The nanobody covered a surface of a LuxR family transcriptional regulator from Enterobacterales where two helical stretches and their adjoining loops presented aromatic rings and leucines among charged side chains. All structures and binding outcomes described here were computed predictions, not experimental measurements.

Target sequence: MNIENKHLELSCSGFGDKFLKYFDWNDIDVTYSRVDLINHSVRTISSNYNWVLMVWDDDLDKKVKERLIPGIQYWNNYSAEFQKTLSKTDKKEMKVDFCTQYGGVYEITSINSRKKFSSNELLELYKLRAVISDYSQHVWKDNENIILPLRADISLSQQIEDNNRDILDFHHYMRFGNIRFTRKEMITIRLLLSHCRVKEISYIQGCSEATENKRILRIKEKLGCSYTSPSGLFQALKENGITLACLESLVSYP

Starting nanobody: AVQLQASGGGFVQPGGSLRLSCAASGFTSLFGQDGWFRQAPGKEREFVSSINRGGTATNYADSVKGRFTISRDNSKNTVYLQMNSLRAEDTATYYCAKITLYLDGSERYYWGQGTQVTVSS

In silico complex, binder last:
Amino acid sequence: MNIENKHLELSCSGFGDKFLKYFDWNDIDVTYSRVDLINHSVRTISSNYNWVLMVWDDDLDKKVKERLIPGIQYWNNYSAEFQKTLSKTDKKEMKVDFCTQYGGVYEITSINSRKKFSSNELLELYKLRAVISDYSQHVWKDNENIILPLRADISLSQQIEDNNRDILDFHHYMRFGNIRFTRKEMITIRLLLSHCRVKEISYIQGCSEATENKRILRIKEKLGCSYTSPSGLFQALKENGITLACLESLVSYP
Amino acid sequence: AVQLQASGGGFVQPGGSLRLSCAASGFTSLFGQDGWFRQAPGKEREFVSSINRGGTATNYADSVKGRFTISRDNSKNTVYLQMNSLRAEDTATYYCAKITLYLDGSERYYWGQGTQVTVSS
Repeated sequence: MNIENKHLELSCSGFGDKFLKYFDWNDIDVTYSRVDLINHSVRTISSNYNWVLMVWDDDLDKKVKERLIPGIQYWNNYSAEFQKTLSKTDKKEMKVDFCTQYGGVYEITSINSRKKFSSNELLELYKLRAVISDYSQHVWKDNENIILPLRADISLSQQIEDNNRDILDFHHYMRFGNIRFTRKEMITIRLLLSHCRVKEISYIQGCSEATENKRILRIKEKLGCSYTSPSGLFQALKENGITLACLESLVSYP
Repeated sequence: AVQLQASGGGFVQPGGSLRLSCAASGFTSLFGQDGWFRQAPGKEREFVSSINRGGTATNYADSVKGRFTISRDNSKNTVYLQMNSLRAEDTATYYCAKITLYLDGSERYYWGQGTQVTVSS
């Protein structure tokens, strides 16, 4: 599929500039994608716009289901179509996906590299996923020109069943300083930080939107930001050290 | 553990040159910055220069642009600051640092020991 788009290109250029002081773009590419099975949409951003175009020109988005497994996967373990596309870049010594699932949403941070990564290097990249996600969500805010179609046939019902298995099951409470959240509240916070809407969160949690709105209000009360805007809630979460990466450390991902 | 060893400071006349070195051990990273900072007596520590892992992106404080050059040698895990056209106001203790992103997006600094640079006639 030809996805050439000036807004997508500018978003990729901005991503590259944002992180240039931390990376060598001659050695690696970083791509971040959000696959939304609820809204049947994809968002993507990369330090290499041309790599994004190549992936979609080769219709690899139609095979994205192979990539929707939480944890770490290497492209050399995917089907042959992925190997063909990977051969078209000089950053092909290693290609790794870090996948995180949040209900009907999958987030993939993907790295192309001229060199193999050590275990320490992989851990450092894994830790950056929250920073990359936060920046990318701000870039995508209110920008419908960069929403791409989900062309893969993926069951939403199977997604919901898988999502109910293991999220935060061994944690009754999570404490951030003097603030204590229930398991259900921690799930809501994680989904909010993933930019899920109340409708999506209530669907994933198996409750009414009214119930989920009450939970969000309770979260705001605990943070001392009742009746604030959505940006005020995200600021309060950040000020209390509550990030997506912190919440991910509480789930059983490989 | 990260260990940073700064060297190359000394006494120099105005208009002279010095080359600072910062050797690192125990630290490997796909990402991050190396930086030089300085602190004059009675003043806060200030940014001088930074360089990314690949040596492809550099930044300089306005006060040193065109006079100082940051570089790196990844084979020696060493960062350099070439200081030319030195002025009296460049007199300070110079510190090297490794700079990384923390989980919340804030920068985290790993400091080396300082080396004294004195510019005087």

CDR1 lay across target Y22, F23, E124 and L128, with CDR2 beside L20 and CDR3 reaching from K21 to K127. Numbering is sequential along each chain, not by an antibody scheme.

## Variant 1

T28->K and G54->R placed positive charges at binder positions that only grazed target E124 and D24, respectively. The variant ranked worse than the start. It could not be placed reliably, leaving unclear why charges near acidic residues brought no benefit.

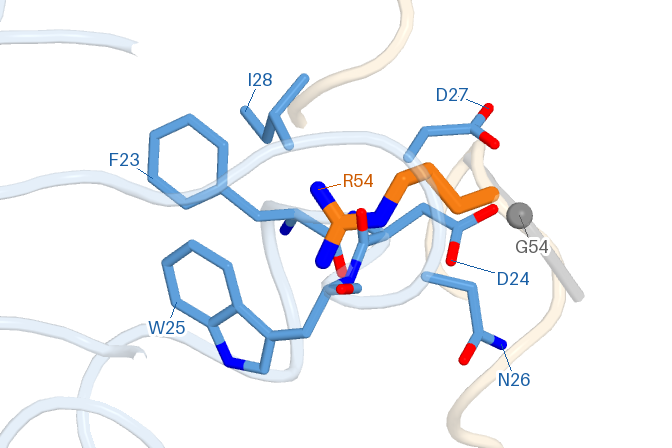
G54->R near target D24 and N26, overlaid on the earlier pose, with the old residue gray, the new one orange and the target blue. These views use one predicted model apiece and draw its polar contacts as dashes; some don't hold up in repeat predictions, and the text doesn't count them.

## Variant 2

G32->S altered a glycine hydrogen-bonded, backbone to backbone, with target Y22. Alongside it, N52->T replaced a residue that touched target K21 and bonded to the L20 and F23 backbone. The calculation disfavored the pair. Its binding geometry was uncertain, but either change might have disturbed these bonds.

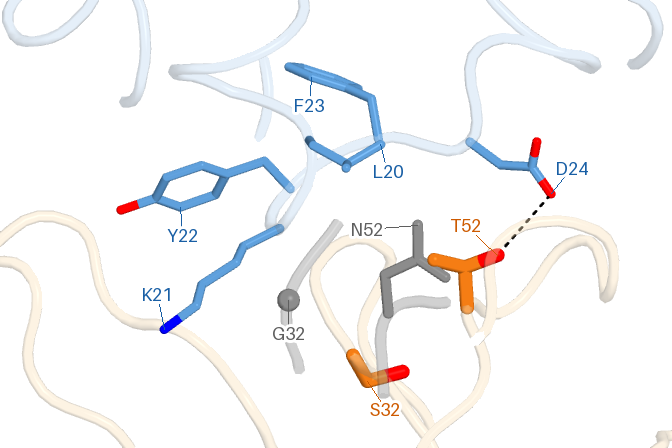
G32->S and N52->T beside target L20 through D24.

## Variant 3

G32->Y and L101->W put large rings in place of that glycine and a CDR3 leucine resting on target Y22 and L128. Together they were predicted to be harmful. No dependable model emerged, though crowding around Y22 was plausible.

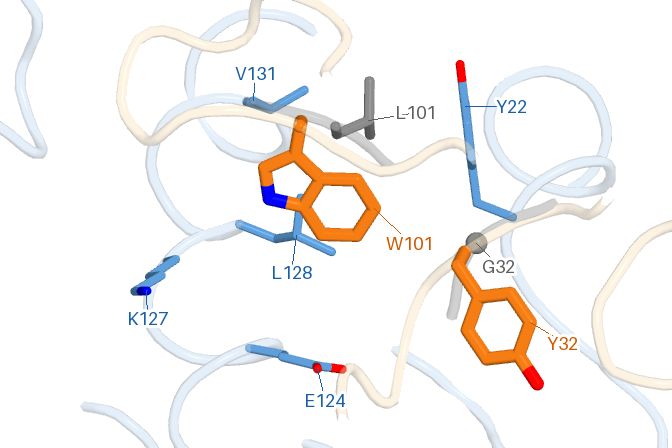
G32->Y and L101->W near target Y22 and L128, overlaid on the earlier pose.

## Variant 4

F31->V shrank a CDR1 side chain nestled among target Y22, F23, E124 and L128. It ranked better and became the running best. Valine kept those neighbors and added a backbone hydrogen bond to E124, while binder L101 reached target F19. The smaller hydrophobic group probably let the loop settle more comfortably.

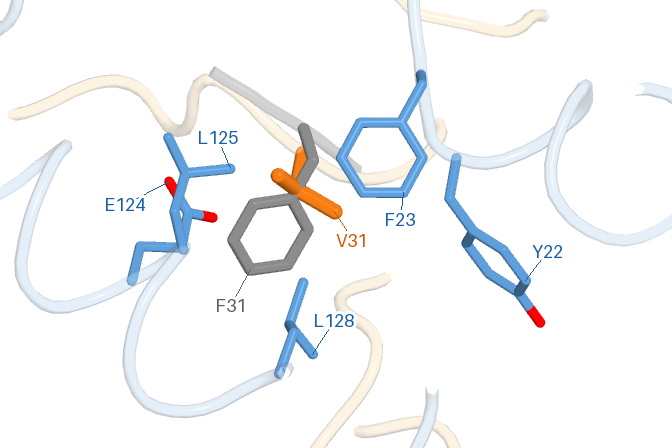
F31->V among target Y22, F23, E124 and L128.

## Variant 5

N52->T, now alone, replaced the CDR2 asparagine that bonded to the backbone of target L20 and leaned on K21. It was predicted to be strongly deleterious. Although the resulting contacts were uncertain, the shorter, branched threonine may have failed to reach the target backbone.

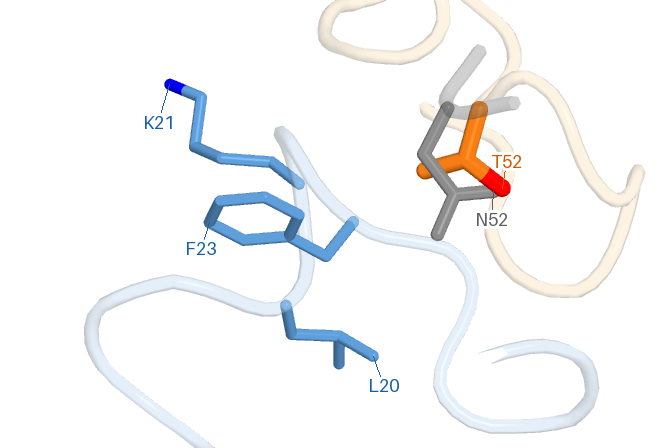
N52->T beside target L20, K21 and F23.

## Variant 6

N52->Y replaced the same asparagine, while E107->I removed a CDR3 carboxylate that formed a salt bridge with target K21 and a hydrogen bond with Y22. This ranked worse than the running best. The binder shifted: Y52 still bonded to the target L20 backbone and spread over Y22, F23 and D24, but I107 scarcely met K21. Binder L30 and A57 also left target F117 and L20, respectively, and the losses apparently outweighed the new contacts.

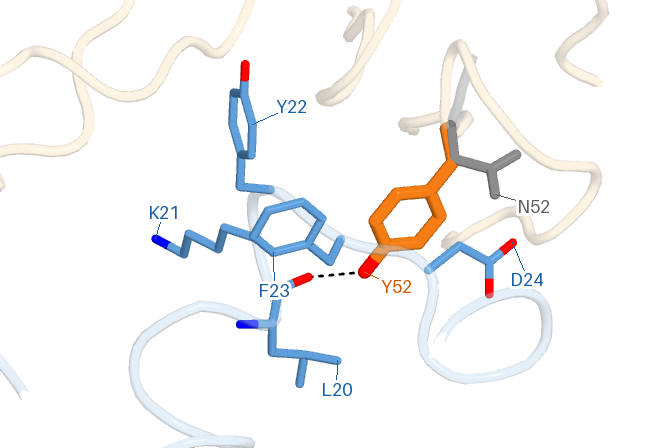
N52->Y along target L20 through D24, with the earlier binder overlaid on the new pose.

## Variant 7

Q33->Y changed a CDR1 residue lying against target K21, and L103->D a CDR3 residue then touching target A245. The pair was predicted to stabilize the complex greatly, and both were carried forward. Y33 covered target K21 and Y22, while D103 lay against K127 without a modelled salt bridge. Broader aromatic packing and an acid near a lysine could each have contributed.

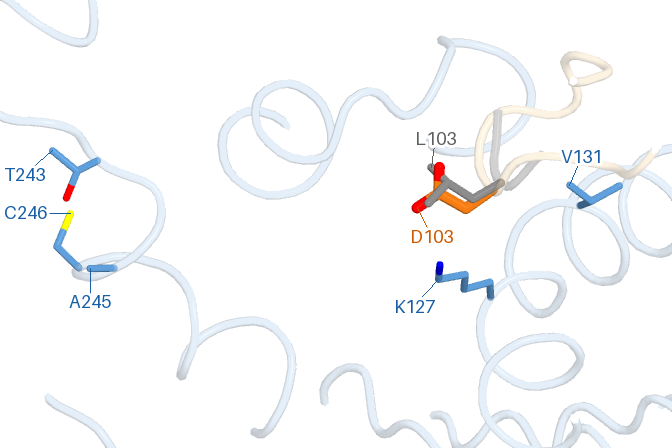
L103->D near target K127, V131 and A245.

## Variant 8

S29->K replaced a CDR1 serine hydrogen-bonded to target E124, and Y102->E a CDR3 ring that merely brushed L128 and V131. Favored by the calculation, this became the running best. K29 rested against target E124, E102 stayed peripheral, and V31 recovered a contact with target Y22 lost in the preceding variant. Charge attraction to E124 may have helped, but neither change was tested alone.

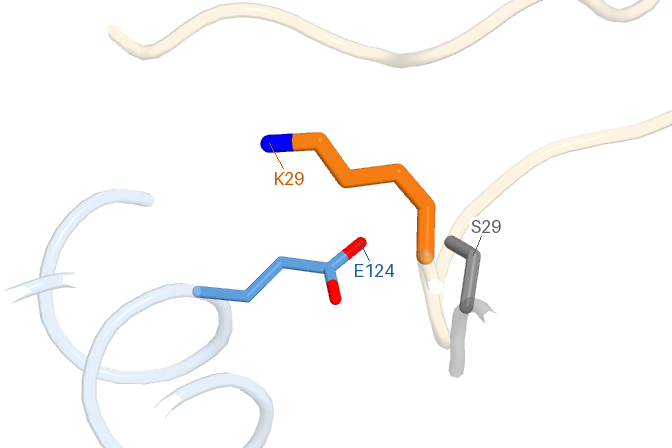
S29->K beside target E124, with the earlier binder overlaid on the new pose.

## Variant 9

V31->F restored the ring amid target Y22, F23, E124 and L128, while Y33->E removed the ring covering K21 and Y22. The variant ranked far worse. F31 added contact with target L125 but lost the backbone bond to E124, and E33 formed a salt bridge with K21 but left Y22. Binder N52 also lost its bond to target F23. The new charge pair seemed a poor exchange.

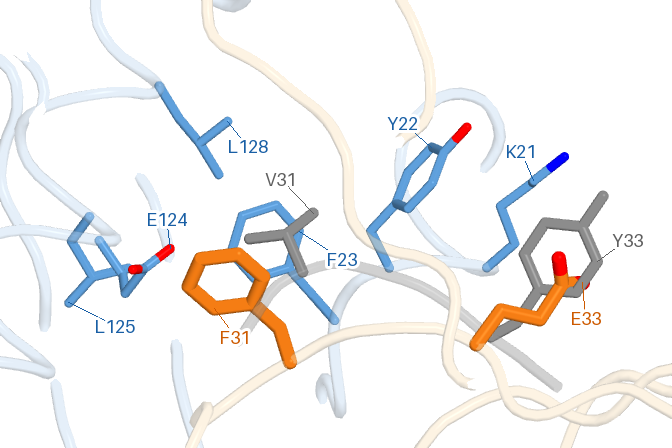
V31->F and Y33->E against target K21, Y22, F23 and E124.

## Variant 10

V31->P and D103->P introduced prolines where the binder backbone bonded to target E124 and where aspartate met K127. They were predicted to be very harmful. The binder moved, P31 retained only target F23 and L128, and P103 made glancing contact. Positions 30 and 31 both lost their backbone bonds to E124, perhaps because proline lacks an amide hydrogen and constrains the loop.

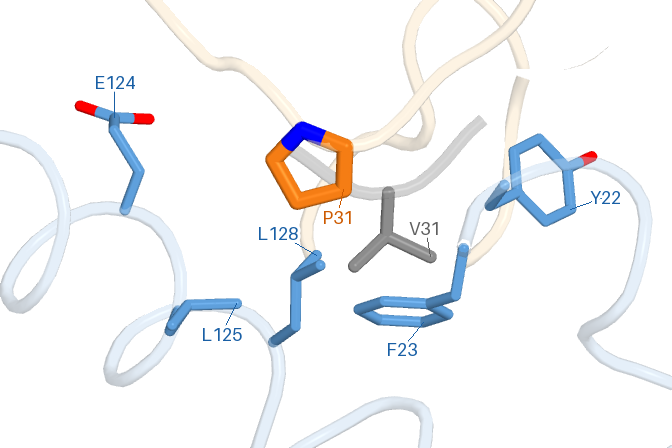
V31->P among target F23, E124 and L128.

## Variant 11

Y33->E again removed the ring from target K21 and Y22, this time with G105->H at a CDR3 position skimming V131. The calculation strongly disfavored the combination. It yielded no trustworthy arrangement, but the recurrence of E33 in a poor variant suggested that the tyrosine mattered.

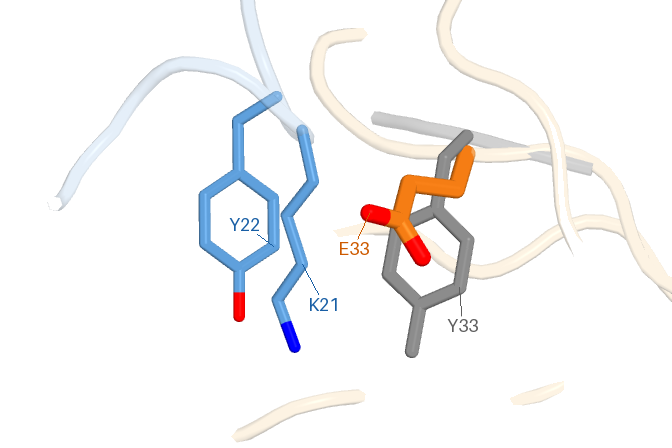
Y33->E near target K21 and Y22, overlaid on the earlier pose.

## Variant 12

L30->H changed a CDR1 leucine seated against target F117, E121 and L125, its backbone bonded to E124. This was predicted to destabilize the complex severely. The binder shifted, and histidine kept only E121. Its flat, polar ring probably suited F117 and L125 less well than leucine did.

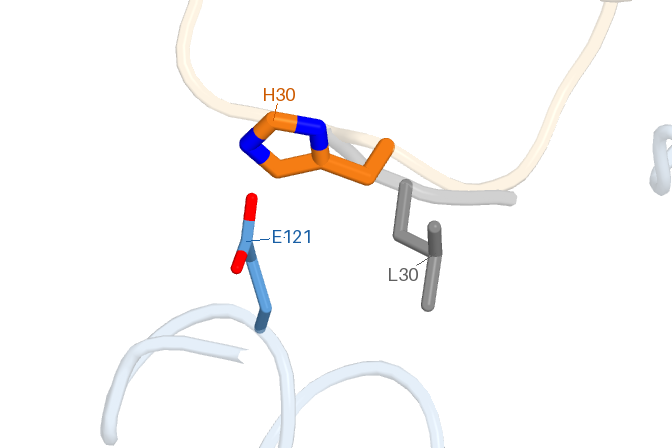
L30->H beside target E121, with the earlier binder overlaid on the new pose.

## Variant 13

E107->D shortened the acid that paired with target K21 and bonded to Y22. The change was predicted to be neutral, and the running best kept glutamate. Aspartate preserved the hydrogen bond and packing with Y22 but lost the salt bridge, suggesting that the bridge contributed little.

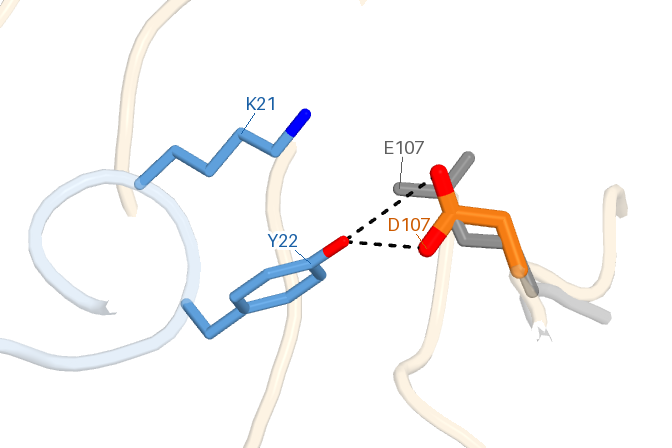
E107->D beside target K21 and Y22.

## Variant 14

L101->Y enlarged the leucine touching target F19, Y22 and L128, and E102->V altered its neighbor at the fringe of L128 and V131. The result ranked far worse. Its placement was uncertain, but, as with tryptophan earlier, a ring at position 101 may have been too bulky.

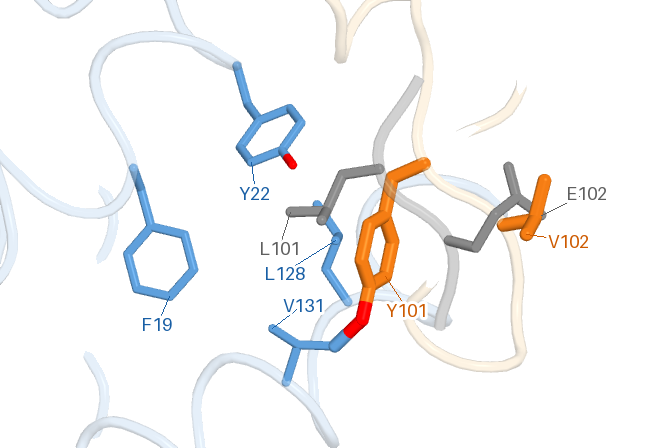
L101->Y and E102->V near target F19, Y22, L128 and V131.

## Variant 15

K29->H replaced the lysine against target E124, and G32->I the glycine bonded to the Y22 backbone. The pair was predicted to be strongly deleterious. H29 still met E124, whereas I32 lost the backbone bond. Every replacement of G32 had fared poorly, hinting at little room for a side chain, although each came with another change.

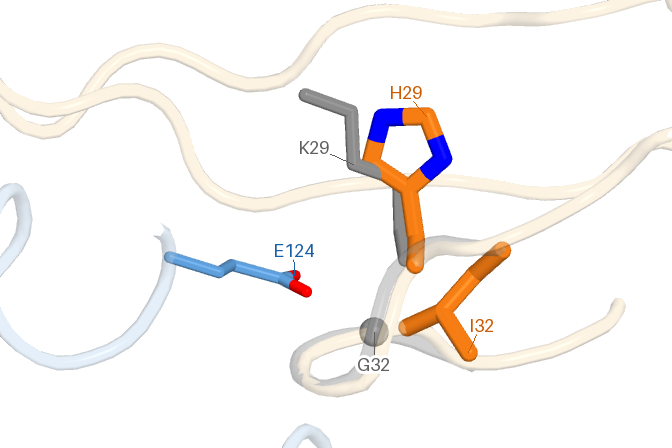
K29->H and G32->I with target E124, the earlier binder overlaid on the new pose.

## Variant 16

E107->Y exchanged the acid engaging target K21 and Y22 for an aromatic ring. The calculation heavily disfavored it. No reliable structure was obtained, but the tolerance of aspartate and the poorer showing of the isoleucine variant suggested a preference for a compact hydrogen-bond acceptor beside Y22.

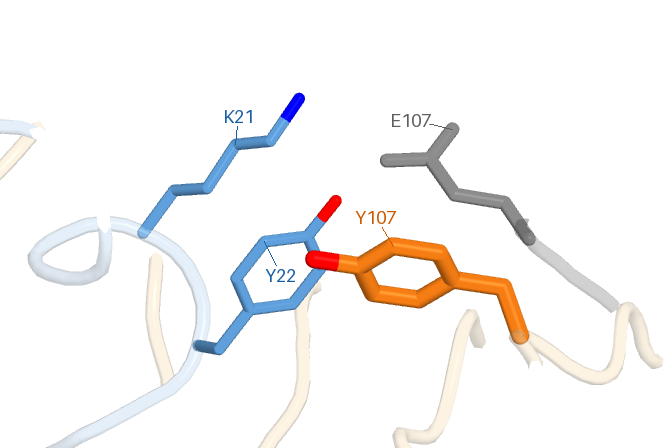
E107->Y near target K21 and Y22, overlaid on the earlier pose.

## What the predictions favored

The best design overall was variant 8, which carried S29->K, F31->V, Q33->Y, Y102->E and L103->D and ranked far better than the start.

Final nanobody: AVQLQASGGGFVQPGGSLRLSCAASGFTKLVGYDGWFRQAPGKEREFVSSINRGGTATNYADSVKGRFTISRDNSKNTVYLQMNSLRAEDTATYYCAKITLEDDGSERYYWGQGTQVTVSS

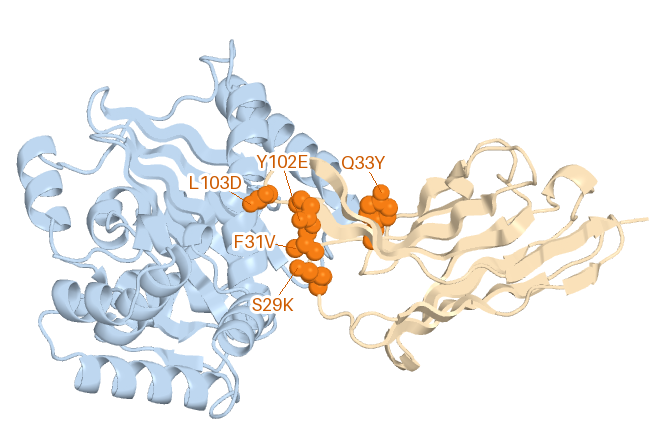
The final complex, with the target pale blue, the binder pale orange and side chains differing from the start as orange spheres.

The predictions favored modest aliphatic side chains at the heart of the interface: binder L30 against target F117 and L125, and V31 and L101 around Y22 and L128. Binder G32 and N52 secured the target backbone, while an acid of either length at position 107 bonded to Y22. Tyrosine at 33, lysine at 29 and acids at 102 and 103 were favored too, though only within paired changes.

The calculations argued against a polar ring at 30, threonine at 52 and tyrosine at 107. With less certainty, they also disfavored proline at 31, any side chain at 32, an acid at 33 and large rings at 101. On this surface, close fit and backbone hydrogen bonds appeared to matter more than salt bridges to target K21.